# Designing a nanobody against a PKD domain-containing protein

The target is a PKD domain-containing protein from a Thermoplasmata archaeon.

Target sequence: MKVKARDTWGAASIWSESLNVTITDNTPPEVPEISGPAEGKPGSQYLYNLLTTDGQGQNIYYFVDWGDNTTTGWLGPYVSGTMIHVTHSWSEKGTYTIKAKAKDTFDAESDWGTLQVVMPTEYKFSLNGFLEHLLGMFPHMFPILRHLMGY

Starting nanobody, numbered sequentially along the chain: QVQLVESGGGLVQTGDSLRLSCAASGRTISNPVMGWFRQAPGKERELVAAIFPSGSATYYADFAKGRFTISRDNAKNMLYLRMSSLKPEDTAVYYCAASEADVINDSPGDWDYWGQGTQVTVSS

The structures and binding effects described here may be plausible, but all are computed, not measured.

## CDR3 and the aromatic residues of CDR2

The first design makes two changes in the binder's CDR3, D102N and S107Q. D102 grazes target L75, and S107 grazes target T82. The pair scores below the starting design, which is kept. N102 has no steady contact, and Q107 still only brushes T82. Binder V103 trades target Y78 and V86 for L75, binder N105 gains target T82, and binder D106 loses its backbone hydrogen bond with target M83. These indirect losses may account for the drop.

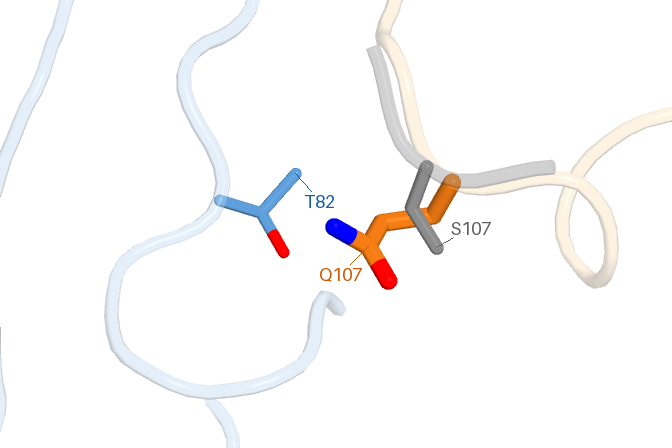
S107Q near target T82, with the old side chain in gray, the new one in orange and the target in blue. In every panel, a dashed line is a polar contact in that particular model; some don't hold up in repeat predictions, and the text doesn't count them.

Next come F52H, I104L and D110Y. F52, in CDR2, packs against target L47, V86 and T87. In CDR3, I104 rests on target H85 and pairs with its backbone, while D110 skims target Y78 and V79. The combination is predicted to impair binding severely, and no reliable pose emerges. A polar histidine may suit the greasy L47 and V86 poorly, but any of the changes could be responsible.

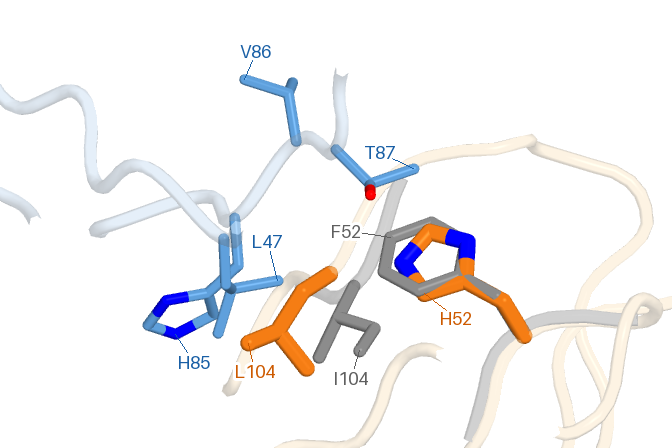
F52H and I104L overlaid on the earlier pose, with target L47, H85, V86 and T87.

Y59N replaces a CDR2 tyrosine that lies against target L47 and H85. It scores far below the starting design. N59 packs on H85 and hydrogen-bonds to it, but L47 is out of reach and the pose shifts. A new hydrogen bond apparently cannot make up for the missing ring.

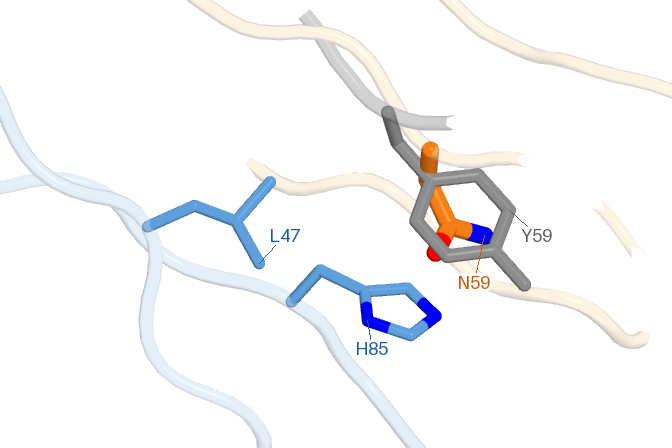
Y59N beside target L47 and H85.

F52L and D106E alter both loops. F52 covers target L47, V86 and T87, while D106 hydrogen-bonds to target H85 and, backbone to backbone, to target M83. Together they are predicted to diminish binding sharply, leaving the pose uncertain. Glutamate keeps the charge but may overshoot H85, though this pair cannot separate that effect from the leucine's.

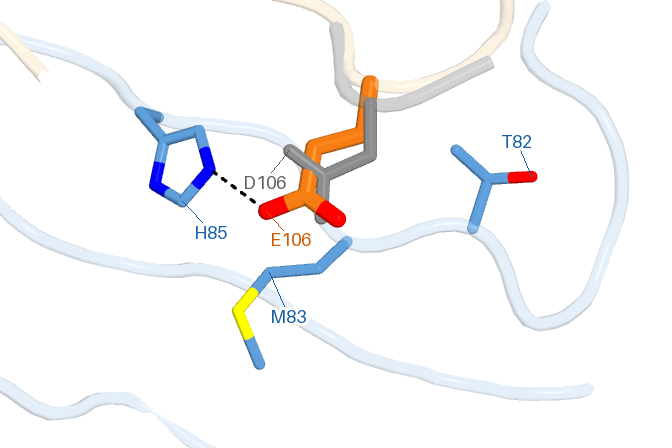
D106E with target T82, M83 and H85.

Three CDR2 changes follow: F52M, A57D and Y59H. F52 and Y59 share target L47, and A57 lightly touches target Q45 and T87. This design falls far below the start and has no dependable pose. Losing the phenyl ring or placing a charge near the hydrophobic patch could each be costly.

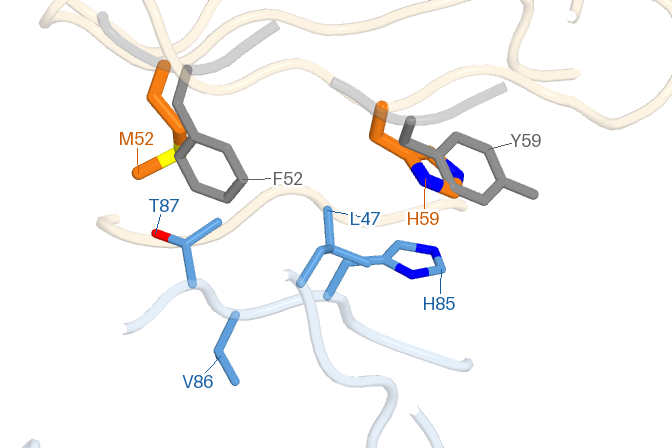
F52M and Y59H with target L47, H85, V86 and T87.

Now F52L is tested alone, at the contact with target L47, V86 and T87. It is predicted to impair binding greatly, and the model cannot place the binder with confidence. Leucine is hydrophobic too, so the site probably needs the size and flat shape of phenylalanine. This change would be enough to explain the earlier result with D106E.

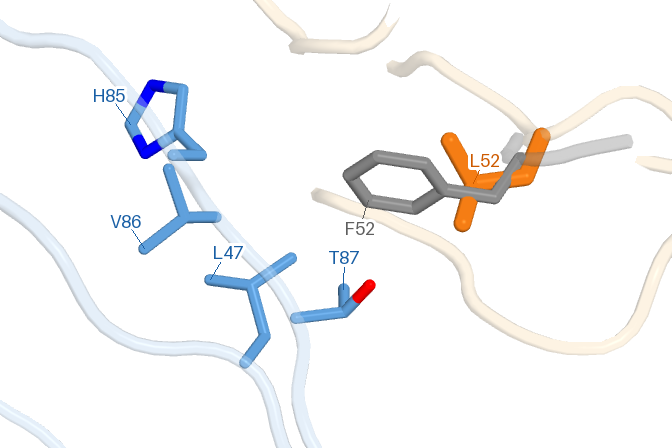
F52L facing target L47, H85, V86 and T87.

S56T alters a CDR2 serine that brushes target Q45, and D106G removes the side chain at the position bonded to target M83 and H85. The design scores far lower than the start, with no trustworthy pose. Glycine cannot make the side-chain bond to H85 and may loosen the loop, although the threonine could also contribute.

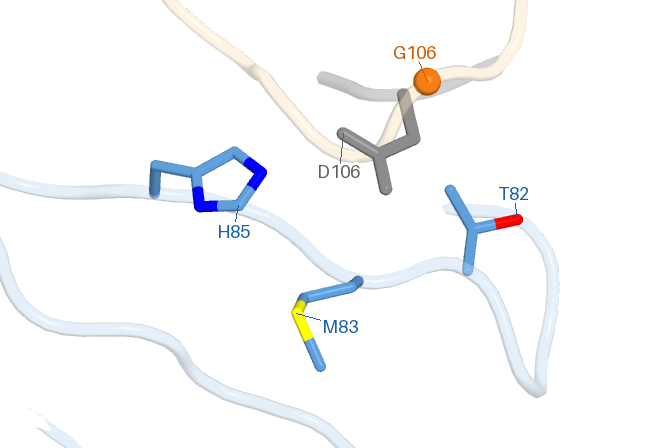
D106G overlaid on the earlier pose, with target T82, M83 and H85.

## The rim and its neighbors

D110Y, on its own, puts a large ring where the aspartate only skims target Y78 and V79. It is predicted to diminish binding. Y110 hydrogen-bonds to the backbone of target P77 and V79 and packs on P77 and Y78, but binder V103 loses target I84. Gains at the rim may come at the center's expense, though the contacts do not fully explain the result.

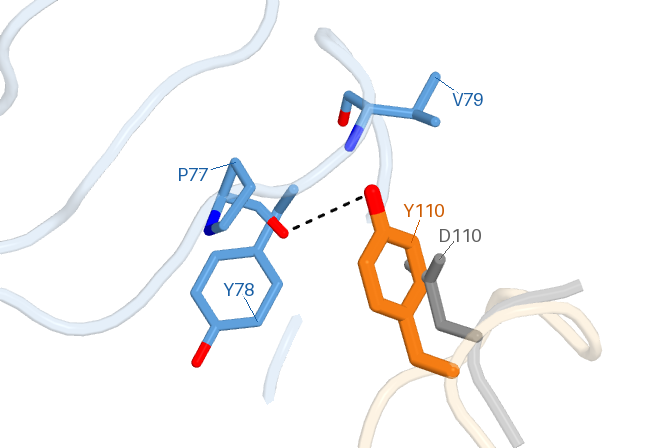
D110Y beside target P77, Y78 and V79.

Another design combines A57M, I104D and N105D. A57 grazes target Q45 and T87, I104 lies along target H85, and N105 packs on target I84. The predicted binding is severely impaired, and no clear pose is found. Two more acids beside binder D106 would crowd negative charge against a partly hydrophobic strand, which is one possible cause.

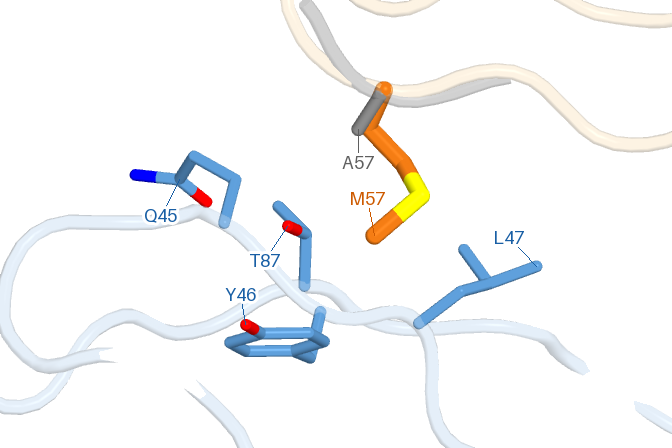
A57M overlaid on the earlier pose, with target Q45, Y46, L47 and T87.

A57G and S107A trim residues in light contact with target Q45 and T87, and with T82, respectively. They come with Y59L, at the contact with target L47 and H85. The trio scores far below the start and yields no convincing pose. As with Y59N, losing the ring is a likely factor.

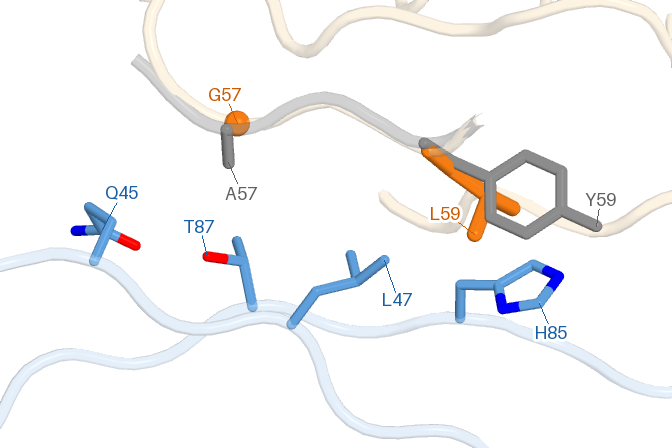
Y59L and A57G overlaid on the earlier pose, with target Q45, L47, H85 and T87.

F52T replaces the ring on target L47, V86 and T87, while S107N alters the faint contact with target T82. A steep drop in binding is predicted, and the pose is unresolved. Threonine is probably too small to cover the patch.

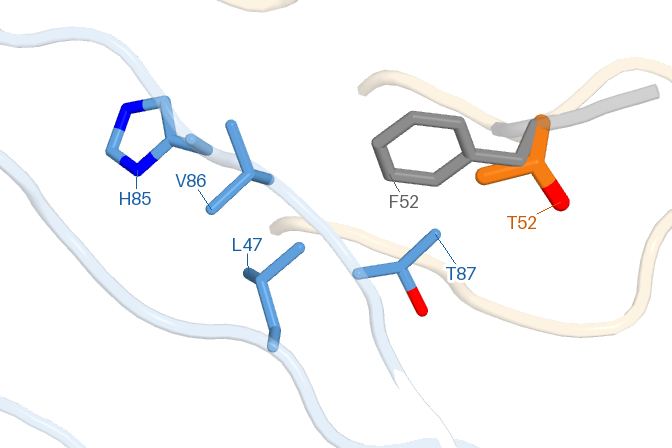
F52T overlaid on the earlier pose, with target L47, H85, V86 and T87.

## CDR2 along target Q45, L47 and H85

S56R enlarges the residue that brushes target Q45, and Y59G strips the side chain from target L47 and H85. They are predicted to diminish binding greatly, without a credible pose, so the start remains the best design so far. Glycine likely leaves a gap, and the arginine's own effect is unknown.

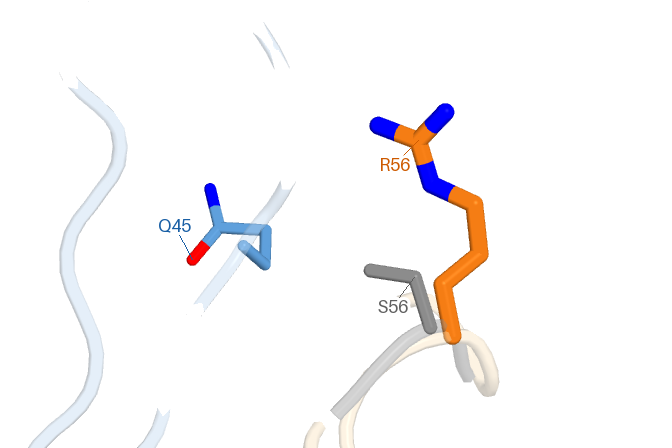
S56R overlaid on the earlier pose, near target Q45.

The same positions now take S56G and Y59H, again replacing the serine near target Q45 and the tyrosine on target L47 and H85. This pair is predicted to boost binding and becomes the best design so far. G56 still barely reaches Q45, while H59 packs on H85 and hydrogen-bonds to it. Histidine may work because it offers both a ring and a polar partner, whereas asparagine lacks the ring. The glycine may share the credit.

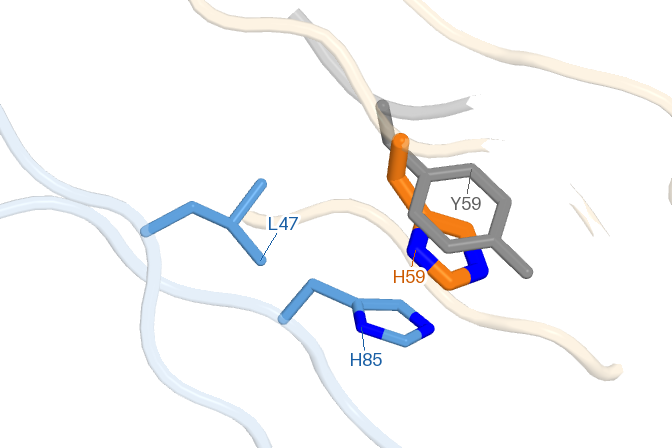
Y59H beside target L47 and H85.

On that background, A57V enlarges the alanine that grazes target Q45 and T87. It scores above the best design so far and is carried forward. V57 packs against target Q45, L47 and T87, and binder H59 now reaches L47 too. The compact, branched side chain appears to fill spare room beside the hydrophobic patch.

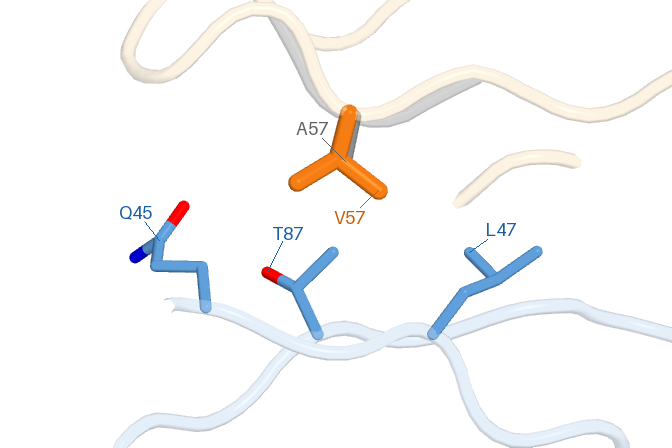
A57V among target Q45, L47 and T87.

F52T is then paired with the reversion H59Y. F52 sits on target L47, V86 and T87, and H59 packs on target L47 and H85, with a hydrogen bond to the latter. The pair is predicted to impair binding heavily and is dropped. T52 only brushes T87, and Y59 keeps the packing without the hydrogen bond. Since the start tolerates tyrosine, the uncovered patch is probably the larger loss.

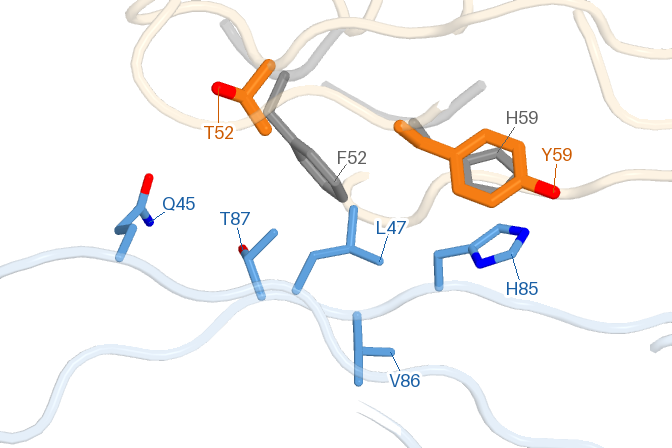
H59Y and F52T with target Q45, L47, H85, V86 and T87.

## CDR3 along target L75 to H85

N105A, S107H and D110N go in together. In the best design so far, N105 packs on target I84, S107 packs on target T82, and D110 skims target P77 and Y78. The changes are predicted to improve binding, and all are kept. A105 now lies against Y78, H107 covers target V79 and T82, and N110 packs on Y78 while hydrogen-bonding to the P77 backbone. Binder V103 also gains target L75. Unlike aspartate, asparagine can donate a hydrogen bond to a backbone carbonyl, with less bulk than tyrosine. That may help, but no change is tested separately.

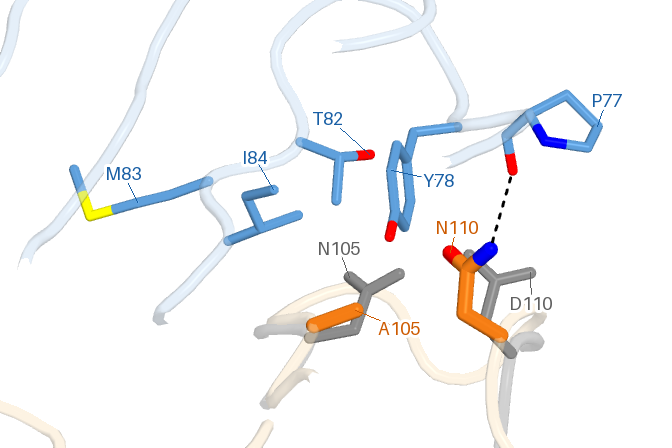
N105A and D110N with target P77, Y78, T82, M83 and I84.

I104Q and N110L swap polarity in opposite directions. I104 packs on target H85 and pairs with its backbone, while N110 bonds to target P77 and rests on Y78. The design scores far below the best design so far, and its pose is unreliable. Leucine cannot make the side-chain hydrogen bond, and glutamine may hold the strand pairing less well than a β-branched isoleucine.

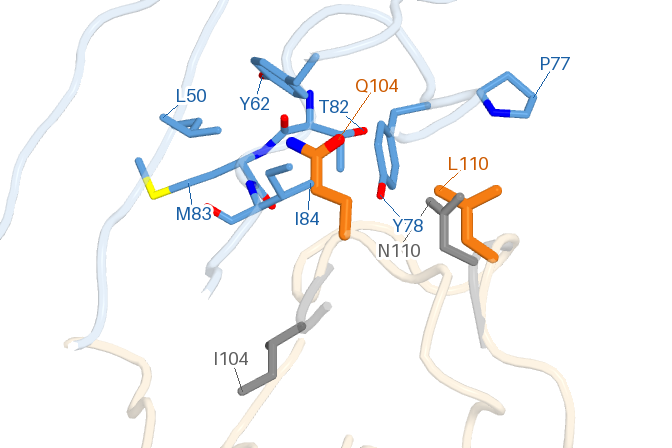
I104Q and N110L overlaid on the earlier pose, with target L50, Y62, P77, Y78, T82, M83 and I84.

V103D, A105H and D106W alter the middle of CDR3. V103 nestles among target L75, I84 and V86, A105 touches target Y78, and D106 bonds to target M83 and H85. The set is predicted to diminish binding drastically, with no settled pose, and is discarded. It likely buries a charge among hydrophobic residues and crowds the loop with large rings.

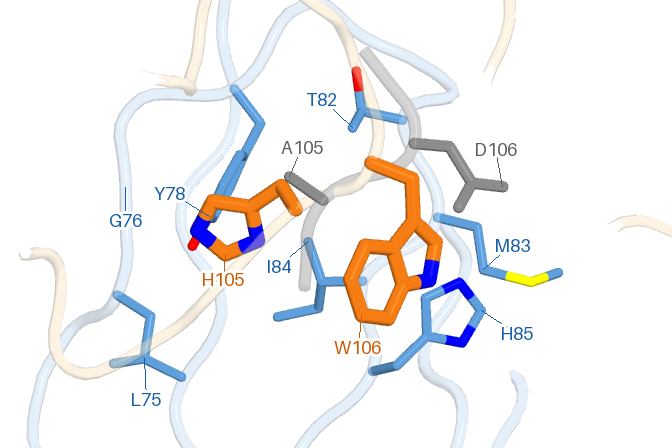
D106W and A105H overlaid on the earlier pose, with target L75, G76, Y78, T82, M83, I84 and H85.

## What this target wants

The best design overall carries S56G, A57V, Y59H, N105A, S107H and D110N. It scores far above the start, and its interface is predicted with confidence.

Final sequence: QVQLVESGGGLVQTGDSLRLSCAASGRTISNPVMGWFRQAPGKERELVAAIFPSGGVTHYADFAKGRFTISRDNAKNMLYLRMSSLKPEDTAVYYCAASEADVIADHPGNWDYWGQGTQVTVSS

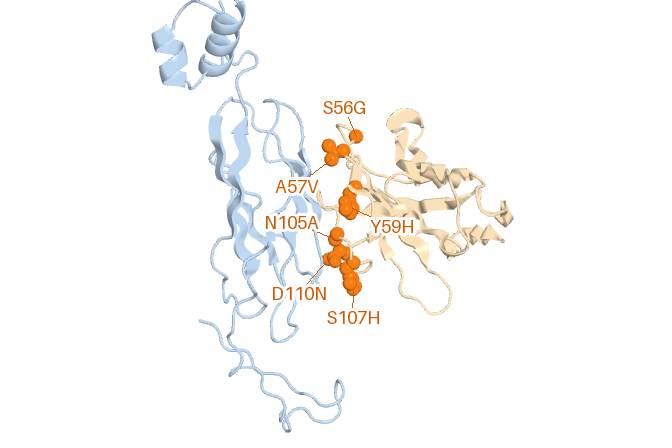
The final complex, with the target in pale blue, the binder in pale orange and the changed side chains as orange spheres.

The predictions favor a binder that covers the hydrophobic patch around target L47 and V86 and pairs with the backbone at target M83 and H85. In CDR2, that means phenylalanine at 52, a compact valine at 57 and a ring at 59, with histidine, alongside G56, adding a hydrogen bond to target H85.

In CDR3, they favor keeping hydrophobic V103 and I104, and D106 for its bond to target H85, although these are only ever changed in combination. A105, H107 and N110 are favored as a group against target P77, Y78, V79 and T82.

The predictions argue against replacing F52, losing the ring at 59 or putting tyrosine at 110 and, less directly, against adding acids at 57 or 103 to 105. Extra contacts alone do not ensure a better design, so check what each change costs elsewhere in the interface.